# Changing a minibinder against a fungal terpene synthase protein

Our target is a terpene synthase metal-binding domain-containing protein from Penicillium vulpinum.

Target sequence: MTIPFLKNILTIDKKRALPILREWRHWLLNVDSNTVDYFNTIEEYILYRAMNIGIRPCGPTMRFVMELDVTEEEVELANPILWYVCATIALTNDYWSWHKEALHAGPEHQMKIMSGVVILMKEKKVEAPEALEMLKQLACEYEQKVVDMCAGIFSKYPCASKDFHAYIQGQLWLVAGNNY

Starting binder: SELEEFTEELMEEVYETYEFDEEMLFPVFFFRFMLSIAAKRGNEKMFKFLLPAFKELLKEYEKKNS

Predicted structure:
């Protein structure tokens, strides 16, 4: 994320921009460098990876771009959905990028790639083709979870504000743009 | 919508033009997300703000990897 962009969002909508900047600062201060060997399970990897792609800034950014006013309670209702959105995106990226990353690393370094493929190969004791299928299936399961959770919100809160419903619709738009 | 079609064509061109490394994963995704949302909402003012910012990100990446 470029410094000019972060400066410019304050001129557009300071109220909605400030939470974006707070989350970007938090992410920058807490981003670290881990090797793939740090993770024992795909679940541990997903938790790290979703945080590493900046799950915290995505919420306020969606509200900024869509010019939404939602309550703190409504944000908390959406946060589990947003987590699955970011997890789906991380897994889908690992799936689609594997062959390129594997080719670049070469045979002797493939097991060092920071990718869910490597984690699954180690955890499940499978080779890359099967790990890729497991990763694809997991990403699809997480995407379906987003769809189901959003439908549940629309059903449970039909009289909630238009802004809250738009925020939930934003979750669907975000995950759908990540086709595979 | 016209903005949605423009955004889809833009992202196809971007992915055809650039080979992004891991450090660009989040910034490129983040701009794709923001542009797509602005387009979906028909918010032309926000879209016109976001588009130059995305192009600046791409220019900085080109200089780094030229």
């Amino acid at each position: 994320m470029t410094i000019p962009f972060l400066k410019n969002i304050l001129t557009i909508d300071k109220k909605r921009a400030l939470p974006i900047l707070r989350e970007w600062r938090h992410w920058l201060l807490n981003v670290d460098s881990n090797t793939v060997d740090y993770f024992n399970t795909i679940e541990e990897y997903i938790l790290y990876r979703a945080m590493n792609i900046g799950i915290r800034p995505c919420g306020p950014t969606m509200r900024f771009v869509m010019e939404l006013d939602v309550t703190e309670e409504e944000v908390e209702l959406a946060n589990p959905i947003l987590w699955y959105v970011c997890a789906t995106i991380a897994l889908t990226n690992d799936y689609w990028s594997w062959h390129k990353e594997a080719l670049h690393a070469g045979p002797e370094h493939q097991m060092k790639i920071m990718s869910g493929v490597v984690i699954l190969m180690k955890e499940k004791k499978v080779e890359a083709p099967e790990a890729l299928e497991m990763l694809k299936q997991l990403a699809c399961e997480y995407e379906q979870k987003v769809v189901d959770m959003c439908a549940g919100i629309f059903s449970k809160y039909p009289c909630a504000s238009k802004d809250f419903h738009a925020y939930i619709q934003g979750q669907l738009w975000l995950v759908a743009g990540n086709n595979y | 919508s016209e903005l949605e079609e423009f955004t889809e064509e833009l992202m196809e061109e971007v992915y055809e033009t650039y080979e992004f490394d891991e450090e660009m994963l989040f910034p490129v995704f983040f701009f794709r997300f923001m542009l797509s949302i602005a387009a979906k909402r028909g918010n032309e003012k926000m879209f016109k703000f976001l588009l130059p910012a995305f192009k600046e990100l791409l220019k900085e990446y080109e200089k780094k990897n030229s």

All the structures and binding effects here, however plausible, are computed rather than measured.

## 1. Positions 30 and 38

We begin by changing the binder's phenylalanine 30 to leucine and alanine 38 to histidine. Predicted affinity decreases sharply. In the starting design, our baseline, Phe30 lies against the target's Met1, Cys58 and Thr61, while Ala38 grazes its Val65. The new design cannot be placed reliably, so a lost ring or a crowding histidine is only a guess at the cause.

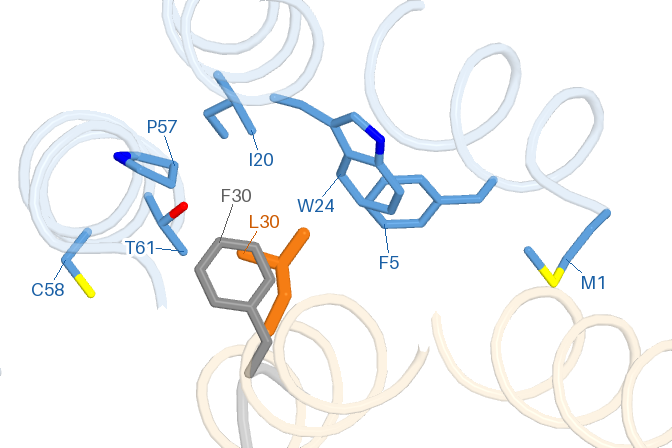
Phenylalanine 30 to leucine near target Met1, Cys58 and Thr61, with the old side chain gray, the new one orange and the target blue. Only one of the repeated predictions is pictured each time, with dashes for its possible hydrogen bonds; some don't hold up in repeat predictions, and the text doesn't count them.

## 2. Positions 32, 41, 50 and 60

Next we change arginine 32 to histidine, arginine 41 to lysine, leucine 50 to serine and glutamate 60 to leucine. This design comes out far behind in the prediction. The baseline's arginines hydrogen-bond to the target backbone at Gly177 and Met66, and Leu50 meets target Phe5. Shorter side chains may miss these partners, but the new placement is too uncertain to tell.

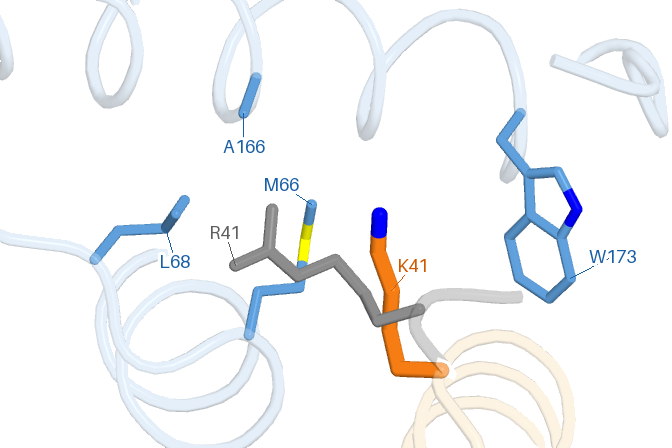
Arginine 41 to lysine, with target Met66, Leu68 and Trp173.

## 3. Position 49

With phenylalanine 49 to arginine alone, predicted affinity decreases. The ring, in the binder's third helix, covers the target's Phe5, Asn8, Ile9 and Ile12. No dependable arrangement emerges for arginine, whose charge probably suits this largely greasy patch poorly.

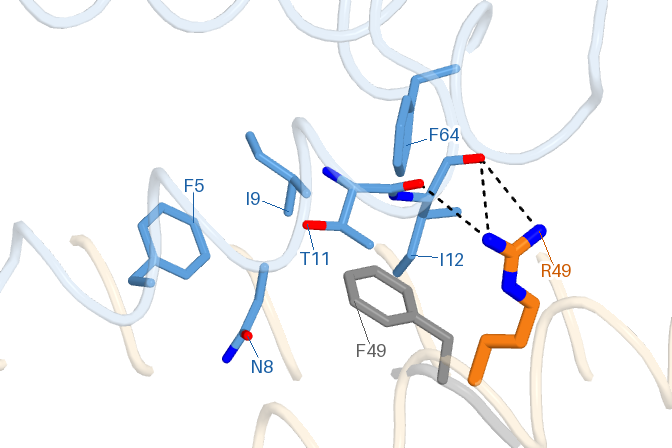
Phenylalanine 49 to arginine, with target Phe5, Asn8, Ile9 and Ile12.

## 4. Positions 26, 31, 43 and 46

Now take phenylalanine 26 to threonine, phenylalanine 31 to tryptophan, asparagine 43 to tyrosine and methionine 46 to leucine. The prediction puts this design far behind. The original residues meet the target at Gly54, at Met1 and Phe5, at Glu67, and at Phe64 and Val65, respectively. With four sites disturbed and no trustworthy new structure, we cannot assign blame.

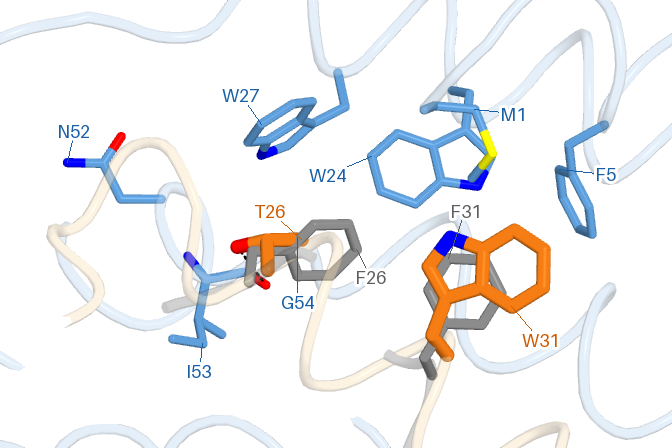
Phenylalanine 26 to threonine and phenylalanine 31 to tryptophan, with target Met1, Phe5 and Gly54.

## 5. Positions 32 and 33

In the second helix, we change arginine 32 to lysine and phenylalanine 33 to methionine. Predicted affinity increases, and this becomes the baseline. Lysine keeps the hydrogen bond to the target's Gly177 backbone, while methionine retains target Leu174 but leaves Met62. The binder's Asn43 also gains a hydrogen bond to the backbone of target Val65. Perhaps flexible methionine lets the helix settle better, though either change could be responsible.

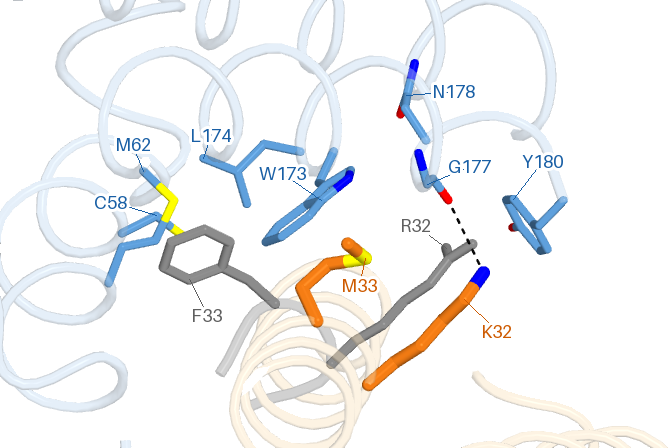
Arginine 32 to lysine and phenylalanine 33 to methionine, with target Met62, Leu174 and Gly177.

## 6. Positions 22, 25, 43 and 49

Here we have glutamate 22 to lysine, leucine 25 to isoleucine, asparagine 43 to aspartate and phenylalanine 49 to tyrosine. A large decrease in predicted affinity follows. Lys22 could relieve a repulsion with target Glu101, but Asp43 could create one with target Glu67, the asparagine's hydrogen-bond partner. That remains conjecture, because the complex is not modelled convincingly.

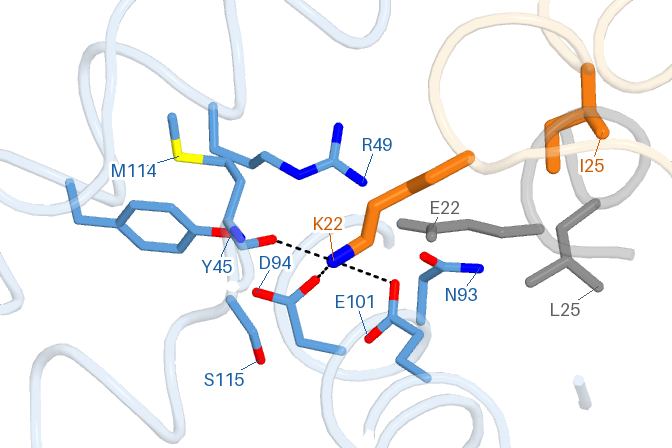
Glutamate 22 to lysine and leucine 25 to isoleucine, with target Asn93 and Glu101.

## 7. Position 30

What about phenylalanine 30 to tyrosine? It comes out far ahead in the prediction and becomes our baseline. The ring keeps the target's Met1 and Thr61, exchanges Cys58 for Trp24, and now hydrogen-bonds to Thr61. Elsewhere, the binder's Phe26 reaches target Trp24, and Lys32 bonds to the backbone of target Asn179. The added hydroxyl plausibly anchors the ring while preserving its nonpolar contact.

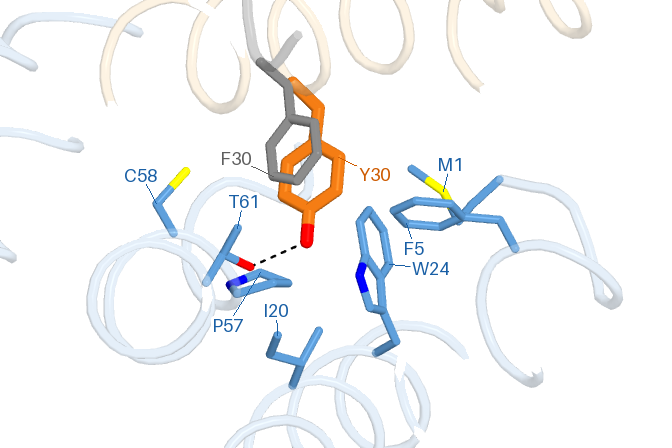
Phenylalanine 30 to tyrosine, with target Met1, Trp24, Cys58 and Thr61.

## 8. Position 49

Changing phenylalanine 49 to isoleucine leaves the design behind in the prediction. Isoleucine holds on to target Ile12 but loses Phe5, Asn8 and Ile9. Distant contacts shift too, including a new salt bridge from binder Glu22 to target Arg49. Being hydrophobic is apparently not enough: this patch seems to need the breadth of a ring.

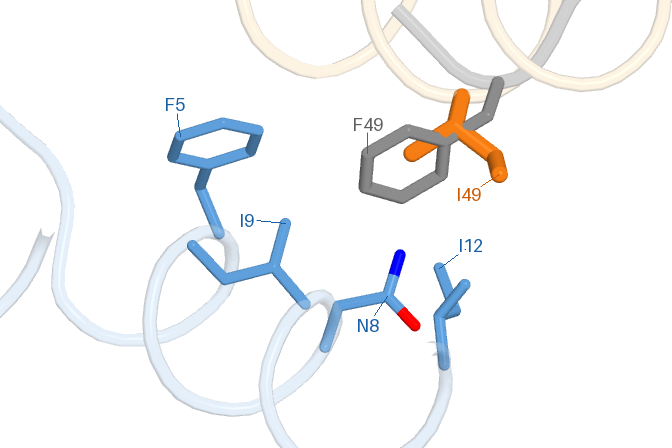
Phenylalanine 49 to isoleucine, with target Phe5, Asn8, Ile9 and Ile12.

## 9. Position 26

For phenylalanine 26 to valine, predicted affinity decreases greatly. The ring rests against the target's Trp24, Gly54 and Ile55, whereas valine loses Trp24 and only brushes Ile53, Gly54 and Ile55. A short, branched side chain probably cannot span this gap.

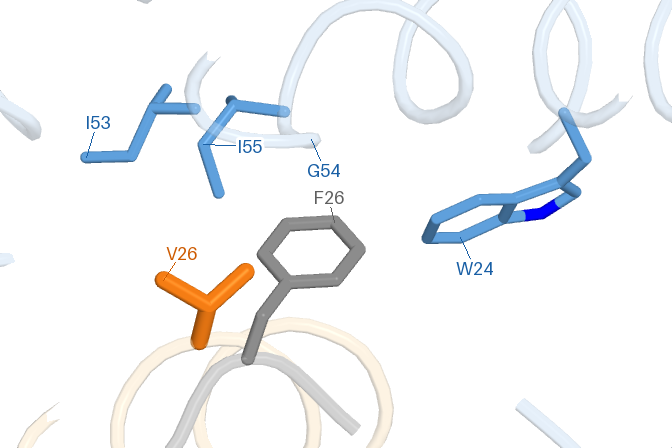
Phenylalanine 26 to valine, with target Trp24, Ile53, Gly54 and Ile55.

## 10. Positions 26 and 29

We next pair phenylalanine 26 to methionine with phenylalanine 29 to glutamine. The pair comes out behind in the prediction. Met26 reaches the target's Ile53, Ile55 and Asn93, but not Trp24. Gln29 trades the ring's contact with target Ile89, Asn178 and Tyr180 for a hydrogen bond to Asn178, and binder Asn43 loses its bond to target Glu67. The new contacts may not repay these losses.

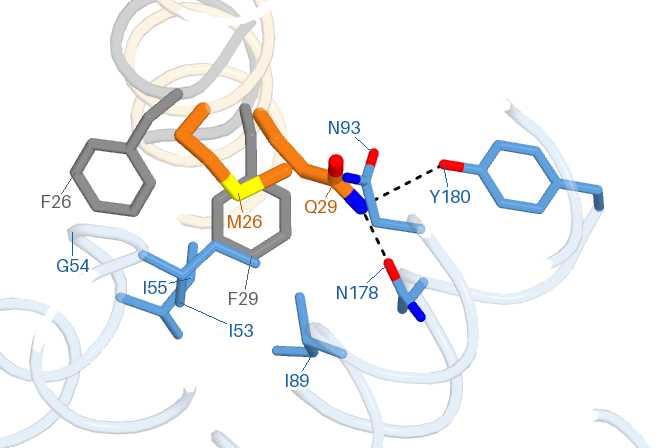
Phenylalanine 26 to methionine and phenylalanine 29 to glutamine, with target Ile55, Ile89, Asn178 and Tyr180.

## 11. Positions 31 and 44

This design combines phenylalanine 31 to tyrosine with glutamate 44 to proline, and predicted affinity decreases steeply. Tyr31 keeps target Phe5 but loses Met1, and a backbone hydrogen bond between binder Phe20 and target Lys100 disappears. Neither residue at position 44 steadily touches the target, so any effect of proline is probably indirect, through the start of the third helix.

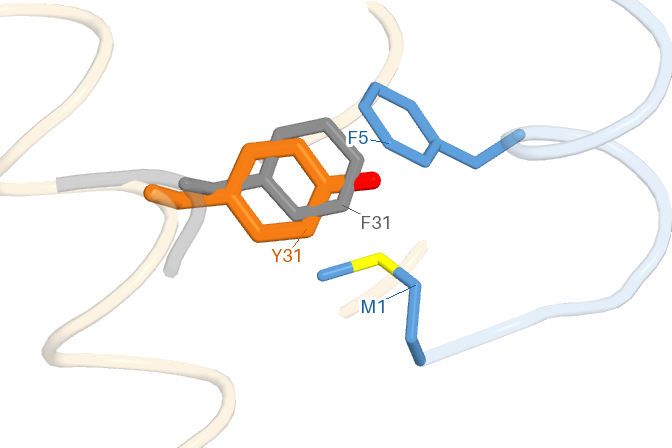
Phenylalanine 31 to tyrosine, with target Met1 and Phe5.

## 12. Positions 7, 30, 33 and 50

Now come threonine 7 to valine, tyrosine 30 to phenylalanine, methionine 33 to phenylalanine and leucine 50 to isoleucine. In the prediction, the design falls behind. Phe30 cannot hydrogen-bond to target Thr61, Phe33 exchanges Thr61 for Met62, and Ile50 loses target Phe5. Position 7 has no lasting target contact. The result fits what design 7 suggests about the hydroxyl, without isolating it.

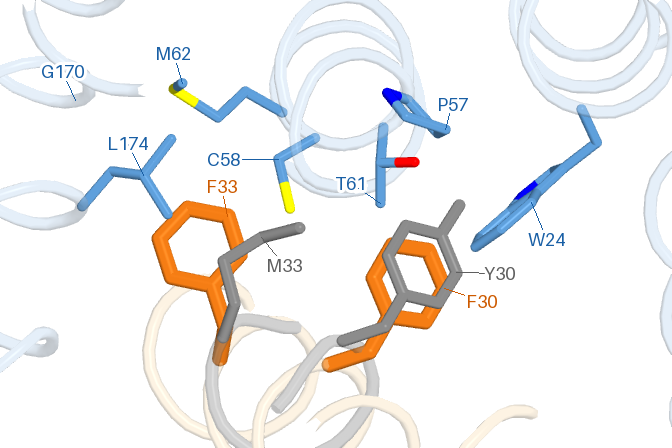
Tyrosine 30 to phenylalanine and methionine 33 to phenylalanine, with target Trp24, Thr61, Met62 and Leu174.

## 13. Positions 31 and 37

With phenylalanine 31 to tyrosine and isoleucine 37 to leucine, predicted affinity holds about steady, and we keep the baseline. Tyr31 loses target Met1 but hydrogen-bonds to the Phe5 backbone. Leu37 swaps target Val65 for Met62, and binder Tyr30 adds a hydrogen bond to target Trp24. Tyr31 is thus tolerated here, which casts suspicion on the proline in design 11, unless Leu37 is compensating.

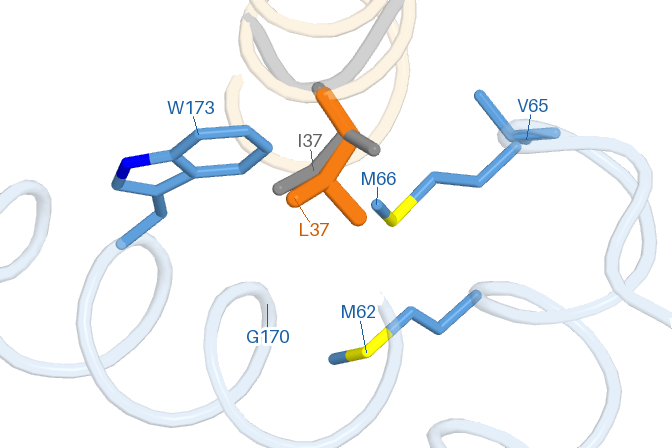
Isoleucine 37 to leucine, with target Met62, Val65, Met66 and Trp173.

## 14. Positions 22, 33, 46 and 50

We change glutamate 22 to aspartate, methionine 33 to leucine, methionine 46 to valine and leucine 50 to tryptophan. The design lands far behind in the prediction. The baseline's Met33 meets target Cys58, Thr61 and Leu174, while Met46 and Leu50 both touch target Val65. Valine may be too short and tryptophan too bulky, but we have no reliable structure to check.

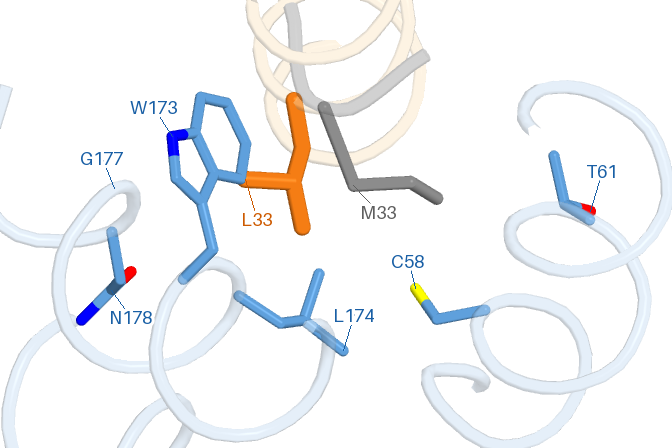
Methionine 33 to leucine, with target Cys58, Thr61 and Leu174.

## 15. Position 53

On changing alanine 53 to valine, we see predicted affinity decrease. Both residues touch target Phe5, so the contacts offer no explanation. Valine may fit too tightly, or suit the helix less well.

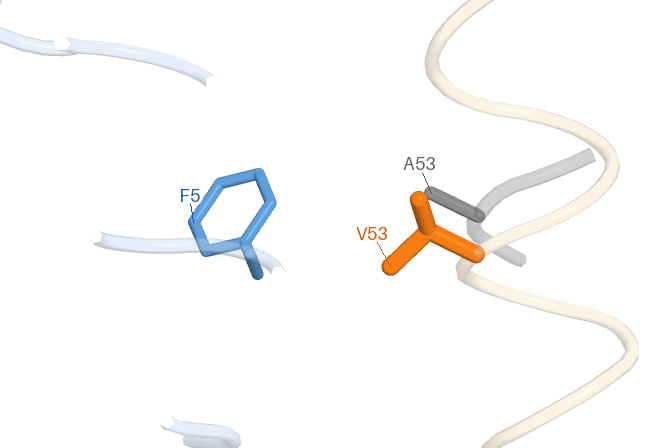
Alanine 53 to valine, beside target Phe5.

## 16. Positions 26, 29, 37 and 64

Here we combine phenylalanine 26 to methionine, phenylalanine 29 to glutamine, isoleucine 37 to leucine and lysine 64 to alanine. This design comes out ahead in the prediction and becomes the baseline. Met26 now lies against the target's Trp24 and Trp27, Gln29 against Tyr180, and Leu37 against Met62 and Met66. Binder Tyr30 gains a hydrogen bond to target Trp24, while position 64 makes no steady contact.

Remember that the first two changes fall behind in design 10. Adding Leu37 and Ala64 reverses that, perhaps because leucine reseats the helix, though we cannot separate the two.

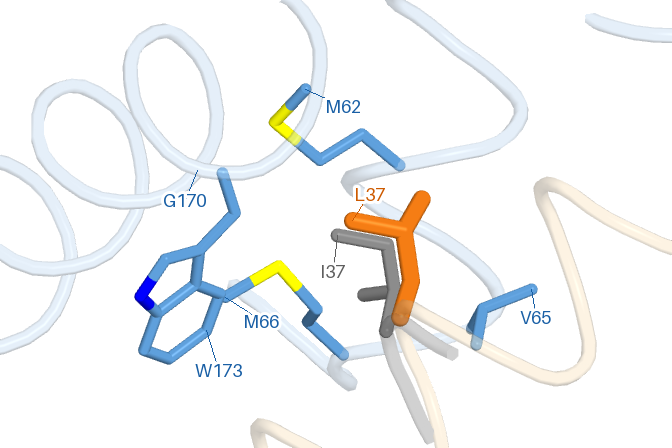
Isoleucine 37 to leucine, with target Met62, Val65, Met66 and Trp173.

## What this target wants

Design 16 is the best overall. It carries forward designs 5 and 7, and is far ahead of the start in predicted affinity.

Final binder: SELEEFTEELMEEVYETYEFDEEMLMPVQYFKMMLSLAAKRGNEKMFKFLLPAFKELLKEYEKANS

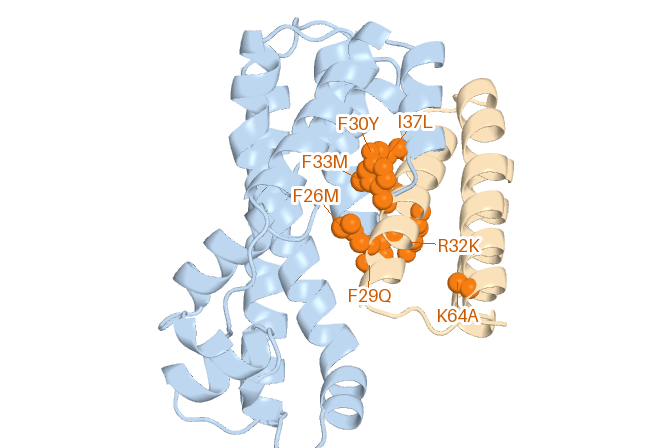
The final complex, with the target pale blue, the binder pale orange and side chains that differ from the start as orange spheres.

The predictions favor a mostly hydrophobic face on the binder's second and third helices. The clearest preference is tyrosine at position 30, offering both a ring and hydrogen bonds to target Trp24 and Thr61. Position 26 seems to need enough length to reach Trp24. Methionine at 33 and leucine at 37 suit the surface around target Thr61, Met62 and Leu174, although their support, like that for Met26 and Gln29, comes only from combinations.

Around target Phe5, the predictions favor a broad ring at binder position 49 and a small alanine at 53, with Phe31, Met34, Met46 and Leu50 completing the nonpolar face. The binder's Lys32, Arg41 and Asn43 supply hydrogen bonds to the target backbone, and Arg41 also forms a salt bridge with target Asp163.

The predictions argue against valine at 26 or 53, arginine or isoleucine at 49 and, less certainly, proline at 44.